A minibinder for a mycobacterial antibiotic biosynthesis monooxygenase

The starting design was a 64-residue helical minibinder that rested its first and third helices against an antibiotic biosynthesis monooxygenase from Mycobacterium. Nothing here was measured: all structures and outcomes are predictions.

Target sequence: MTVTVTLELRFKPEEVAAGRELMGRTLEVTRAFEGNVRTYTLVDADDEAHWLIYEIWESVEADDAYRAFRAGEGKVTQLPPLLAAPPVKTRYVDSDI

Starting binder: QIPLSKRQAITLIYRLLPYYSAEELVRLVESGIFVLSPKFRRALIRIIRDESAAAEAERRRRAQ

Folding the sequences together gives this model.
Amino acid sequence: MTVTVTLELRFKPEEVAAGRELMGRTLEVTRAFEGNVRTYTLVDADDEAHWLIYEIWESVEADDAYRAFRAGEGKVTQLPPLLAAPPVKTRYVDSDI
Amino acid sequence: QIPLSKRQAITLIYRLLPYYSAEELVRLVESGIFVLSPKFRRALIRIIRDESAAAEAERRRRAQ
Repeated sequence: MTVTVTLELRFKPEEVAAGRELMGRTLEVTRAFEGNVRTYTLVDADDEAHWLIYEIWESVEADDAYRAFRAGEGKVTQLPPLLAAPPVKTRYVDSDI
Repeated sequence: QIPLSKRQAITLIYRLLPYYSAEELVRLVESGIFVLSPKFRRALIRIIRDESAAAEAERRRRAQ
């Protein structure tokens, strides 16, 4: 059963360009990772510092393995300093409607 | 040949990046020692090059 994950990012206004560069490299890895079906990068039309990363994973297990990678070997230590607030991660399952 | 999942291959590259140049890692991946699909092999080489370029740029900033 596929799952959808959103990662809401709020960059410091002065760090948007650096955030864009970092996320470009980071999401290249995400898209190549086992079980990633698709990953979209969305930017708030009214706030260039407010992003939503929209990820579709083949399963909960695939998402869990990716998160474990990012908690360990793949930790993106460059990201927290660029953010004005902690990232917000939410995981969704499909609705019957 | 050594079979690796996509997760294992990416993890290995991240472990090796501090110690080897992009050229060395690309040669390793291109050598055929790992069992990887052609599509994933190309993606992995792209990841190696992008991560190495970012690391070099960071080193140059710190040296200034």

The target offered a nonpolar patch of Val29, Ala32, Phe33, Ala65 and Phe69, bordered by the charged Arg25, Glu28, Glu34 and Glu73. From the binder's first helix, Ile10 and Tyr14 covered much of the patch, Arg7 lay against Phe33 and Ala65, and Arg15 formed a salt bridge with Glu73. From its third helix, Phe40 met Ala32, Arg46 paired with Glu28, Ile47 touched Glu28 and Val29, and Asp50 and Ala54 sat against Arg25. Each step made substitutions in the running best, initially this design.

When Arg7 to Tyr and Asp50 to Ser were introduced together, predicted binding was weakened. The binder's Arg7 had lain along the target's Phe33 and Ala65, and its Asp50 against Arg25. The variant could not be placed reliably, so its contacts were unknown and neither substitution could be singled out. The starting design was kept.

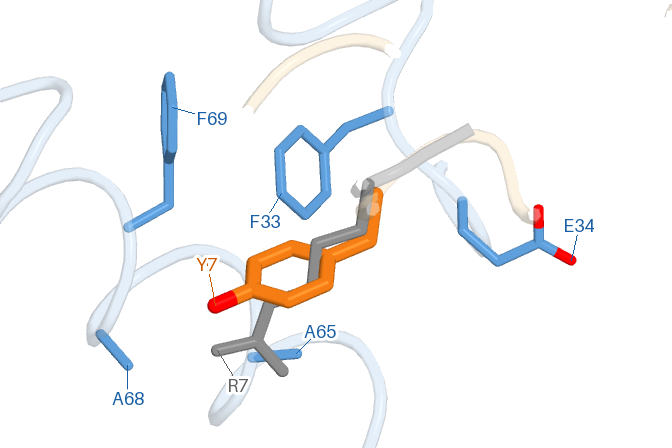
Arg7 to Tyr near the target's Phe33, Glu34 and Ala65, with the old side chain gray, the new one orange and target residues blue. Here and below, any dashes link polar atoms that lie close in one sampled model; only those that persist from model to model count as bonds in the text.

Compared with the running best, the binder carrying Tyr14 to Gln and Ala54 to Gly showed a large loss of predicted affinity, and its position on the target became uncertain. The binder's Tyr14 had covered the target's Val29, Phe69 and Gly74, while Ala54 touched Arg25. A flexible, polar glutamine may cover such a surface poorly, and glycine can loosen a helix, but the step did not separate these effects.

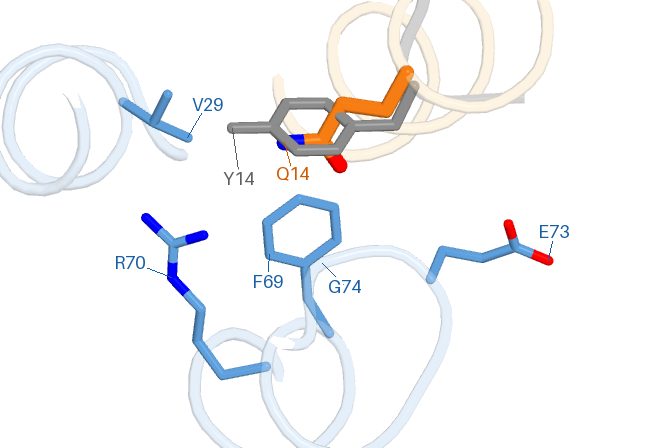
Tyr14 to Gln, laid onto the earlier design's pose, near the target's Val29, Phe69 and Gly74.

Taken together, Tyr14 to Asn and Asp50 to Arg appeared to disfavor binding strongly in the prediction. Again no dependable arrangement emerged. Asparagine removed the binder's ring from the target's Val29 and Phe69, and arginine would have put a positive charge near the target's Arg25. Either could have hurt, and both were dropped.

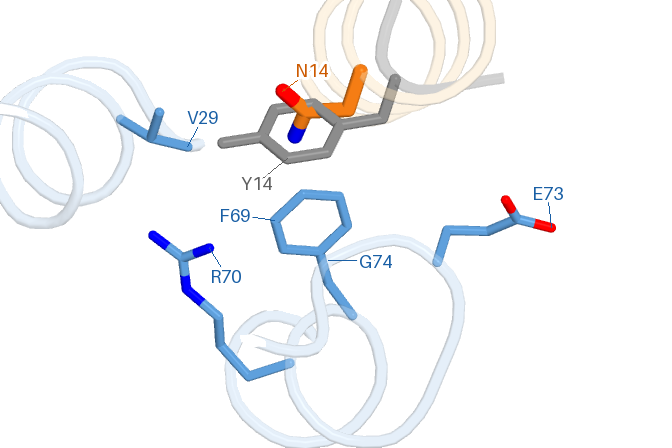
Tyr14 to Asn, laid onto the earlier design's pose, near the target's Val29, Phe69 and Gly74.

The Asp50 to Leu variant was predicted to bind more tightly than the running best. The aspartate had touched the target's Arg25 but sat close to the like charge of Glu28. Leucine lay against both, and the binder's Glu51 gained a salt bridge to Arg25. Removing the repulsion while covering the carbon stems of these charged side chains probably explained the gain. Leu50 was carried forward.

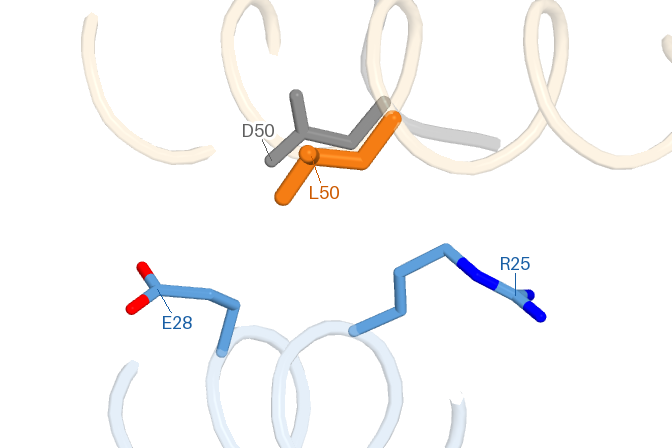
Asp50 to Leu beside the target's Arg25 and Glu28.

When Val26 to Ile was introduced, modelled binding was left essentially unchanged. This position in the binder's second helix made no lasting contact with the target in either form. The binder's Arg15 stopped resting against the target's Glu73, with no evident cost. Valine stayed.

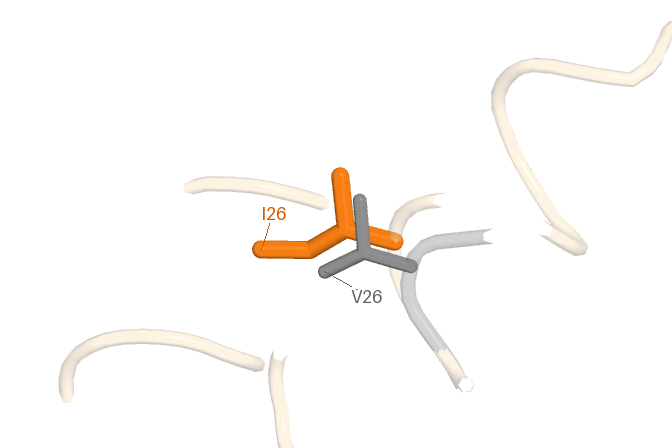
Val26 to Ile, with no target residue close enough to be drawn.

Relative to the running best, the binder carrying Leu50 to Ile and Ala54 to Leu showed a large drop in computed affinity. The binder's Leu50 and Ala54 had both touched the target's Arg25, and the variant had no trustworthy placement. Isoleucine branches close to the backbone and leucine is much bulkier than alanine, so either might have crowded this edge. Neither was kept.

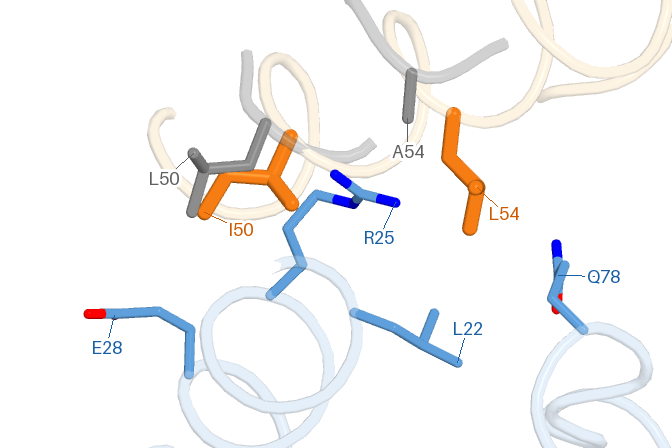
Leu50 to Ile and Ala54 to Leu near the target's Arg25 and Glu28.

On its own, Tyr14 to Phe appeared to favor binding in the model. The ring kept its contacts with the target's Val29, Phe69 and Gly74 and added Glu73, while the binder's Arg7 settled against Ala65 again. The hydroxyl had shown no hydrogen bond to the target, so shedding it may have let the ring fit more closely. A need for a nonpolar ring would also fit the earlier glutamine and asparagine results. Phe14 joined Leu50 in the running best.

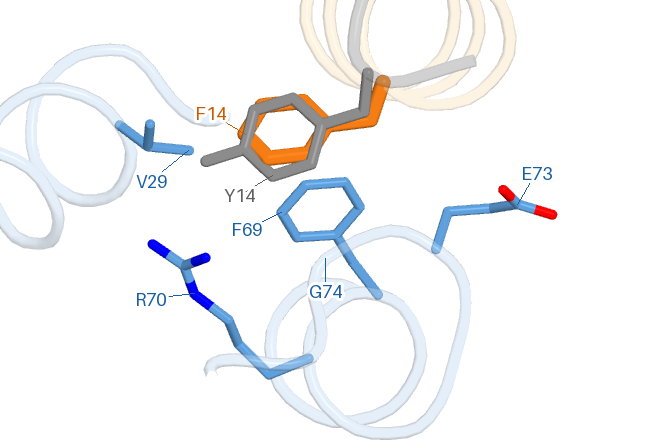
Tyr14 to Phe among the target's Val29, Phe69, Glu73 and Gly74.

The Leu50 to Phe variant was expected to bind far less tightly than the running best. Phenylalanine still touched the target's Arg25 and Glu28, but the binder's Ala54 lost its contact with Arg25. The larger, rigid ring may have propped this end of the helix away from the target. Leucine was retained.

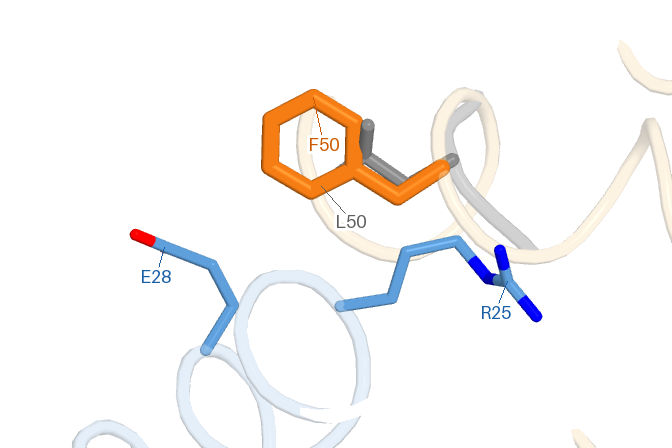
Leu50 to Phe beside the target's Arg25 and Glu28.

With Phe40 to Tyr introduced, predicted binding was greatly weakened. The binder's ring stayed against the target's Ala32, and the tyrosine even added a hydrogen bond to that residue's backbone. The contacts did not explain the loss, and Phe40 stayed.

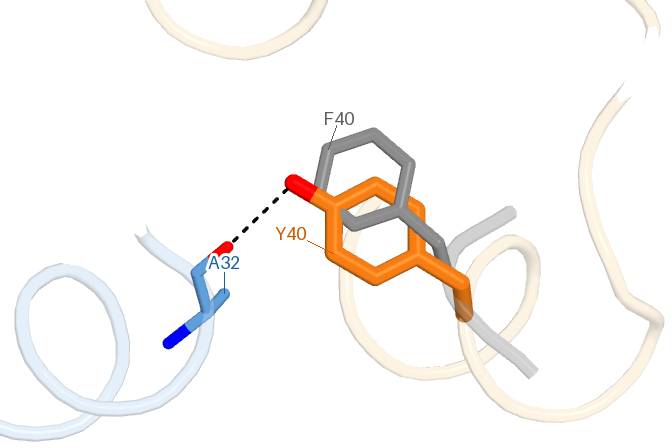
Phe40 to Tyr beside the target's Ala32.

Against the running best, the binder carrying Glu51 to Asp showed a loss of predicted affinity. By this stage the binder's Glu51 only grazed the target's Arg25 and Val29, whereas aspartate formed a salt bridge with Arg25. Aspartate suits helices less well than glutamate, which may have outweighed a charge pair at the rim of the interface. The substitution was discarded.

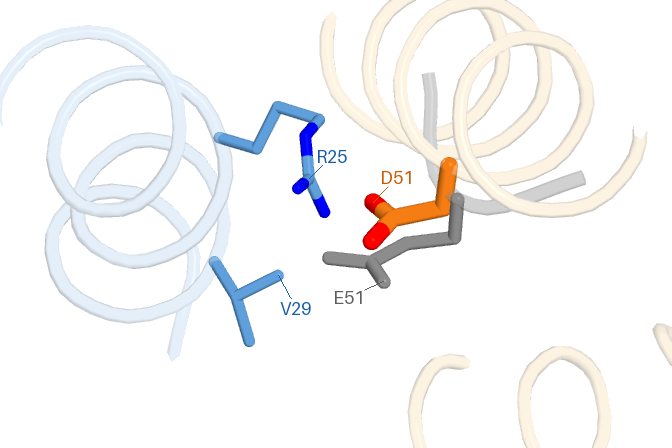
Glu51 to Asp near the target's Arg25 and Val29.

Taken alone, Ile10 to Thr appeared strongly unfavorable for computed binding. The binder's Ile10 had sat amid the target's Val29, Ala32, Phe33 and Phe69, and with threonine the complex could not be modelled with confidence. A smaller, polar side chain probably left this nonpolar center poorly filled, so isoleucine remained.

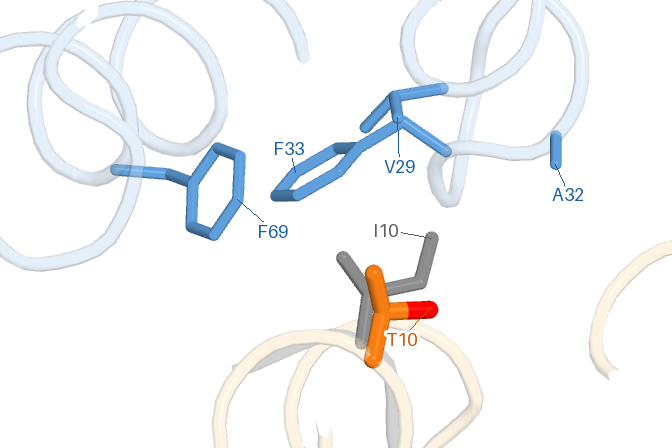
Ile10 to Thr, laid onto the earlier design's pose, among the target's Val29, Ala32, Phe33 and Phe69.

The variant with Ser5 to Lys and Ile47 to Phe was predicted to bind much less tightly than the running best. The binder's Ser5 had only brushed the target's Glu34, while Ile47 lay against Glu28 and Val29. No reliable bound structure emerged. The ring may have fitted poorly in the isoleucine's space, though a contribution from lysine could not be excluded. Both were set aside.

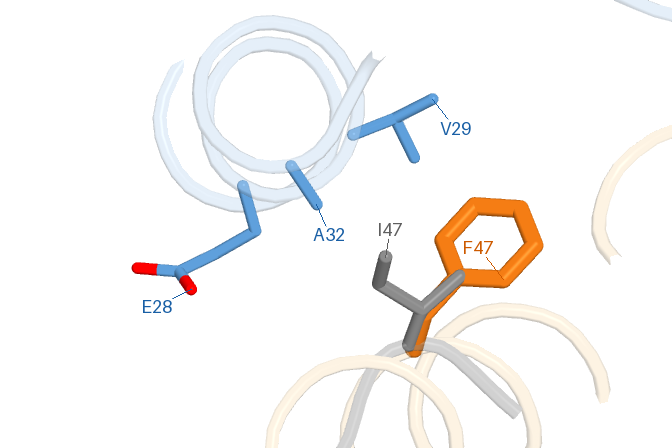
Ile47 to Phe, laid onto the earlier design's pose, near the target's Glu28, Val29 and Ala32.

When Ala54 to Gly was introduced alone, expected binding was essentially unchanged. Without its methyl group, the binder residue made only glancing contact with the target's Arg25, so that contact seemed to matter little. This also pointed to Tyr14 to Gln as the likelier culprit in their earlier pairing, although the background had since changed. Alanine was kept.

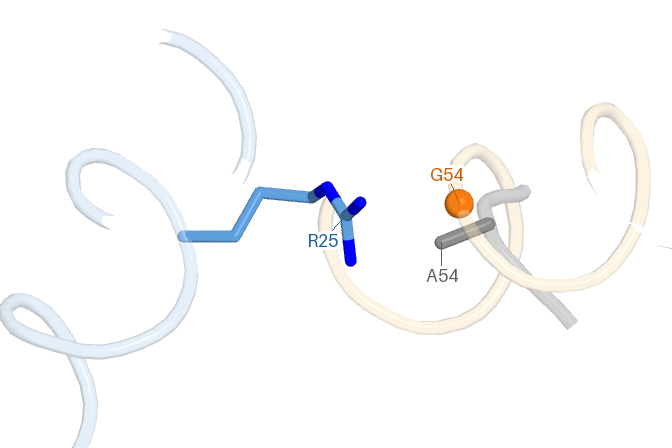
Ala54 to Gly beside the target's Arg25.

In comparison to the running best, the binder carrying Ile10 to Phe showed a loss of modelled affinity. The ring reached the same target residues, Val29, Ala32, Phe33 and Phe69. However, the binder's Phe14 lost contact with Gly74, Phe40 with Ala32 and Leu50 with Glu28. Extra bulk at the center apparently lifted the surrounding side chains, and with threonine this suggested that both size and polarity mattered. Ile10 stayed.

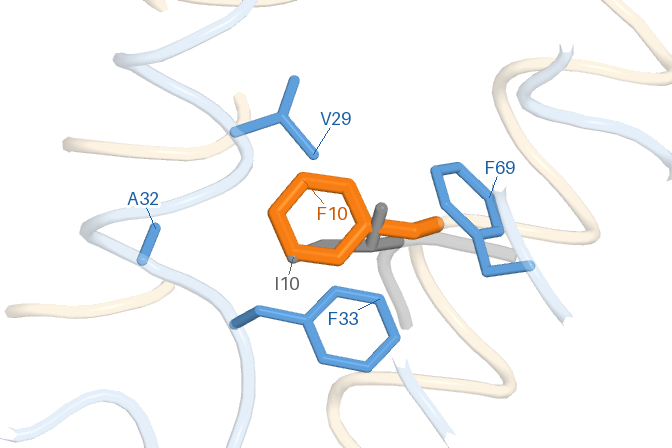
Ile10 to Phe among the target's Val29, Ala32, Phe33 and Phe69.

As a pair, Glu24 to Gln and Ala55 to Ile appeared to favor predicted binding. Neither position, in the binder's second and third helices respectively, held a persistent contact with the target before or after. Elsewhere, the binder's Arg7 gained a backbone hydrogen bond to the target's Glu34. The effect was presumably indirect, and neither substitution could be credited alone. Both were carried forward.

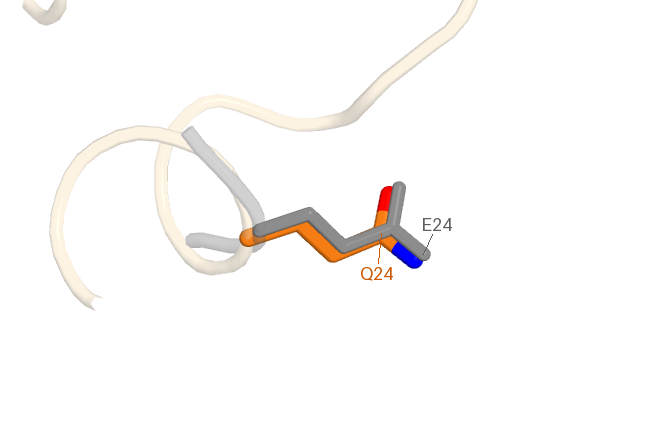
Glu24 to Gln, with no target residue close enough to be drawn.

The Ile47 to Leu variant was computed to bind far less tightly than the running best. The binder's isoleucine had rested on the target's Glu28 and Val29, and with leucine the placement became uncertain. The two side chains differ only in branching, so shape probably mattered here, as the phenylalanine variant had also hinted. Ile47 was retained.

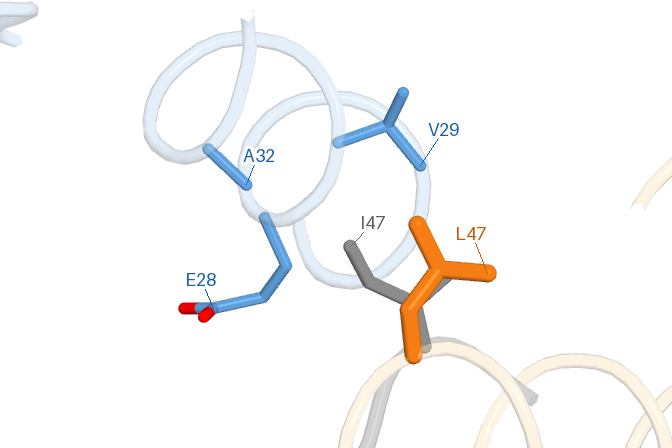
Ile47 to Leu near the target's Glu28, Val29 and Ala32.

The best design overall carried Tyr14 to Phe, Glu24 to Gln, Asp50 to Leu and Ala55 to Ile. It was predicted to bind far better than the starting design, with a confidently modelled interface.

Final binder: QIPLSKRQAITLIFRLLPYYSAEQLVRLVESGIFVLSPKFRRALIRIIRLESAAIEAERRRRAQ

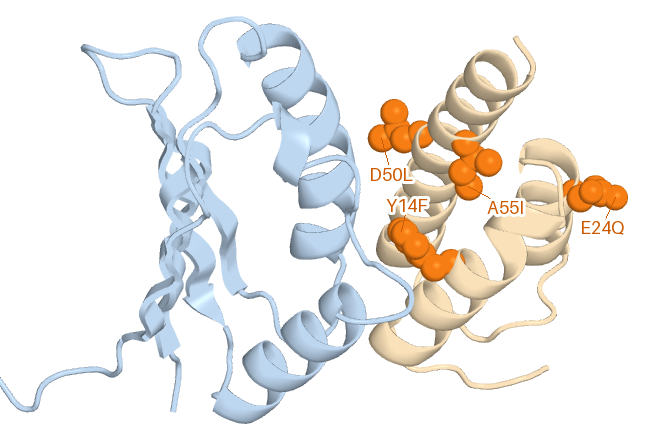
The final complex, with the target pale blue, the binder pale orange and the side chains that differ from the start as orange spheres.

For this target, the predictions favored closely fitted nonpolar side chains. On the binder, that meant isoleucine at 10 over the target's Ala32, Phe33 and Phe69, phenylalanine at 14 across Val29, Phe69, Glu73 and Gly74, and phenylalanine at 40 against Ala32. It also meant isoleucine at 47 against Glu28 and Val29, and leucine at 50 over Arg25 and Glu28. Around this core, the final model had the binder's Arg46 paired with the target's Glu28, and its residues 5 to 7 hydrogen bonding to Glu34. Alanine or glycine served at 54, and Gln24 and Ile55 were favored as a pair.

The predictions argued against a negative charge at binder position 50, aromatic bulk at 10 or 50, polar side chains at 10 and probably 14, tyrosine at 40, and even a change of branching at 47. An added hydrogen bond or salt bridge was no guarantee of better predicted binding, as Tyr40 and Asp51 showed.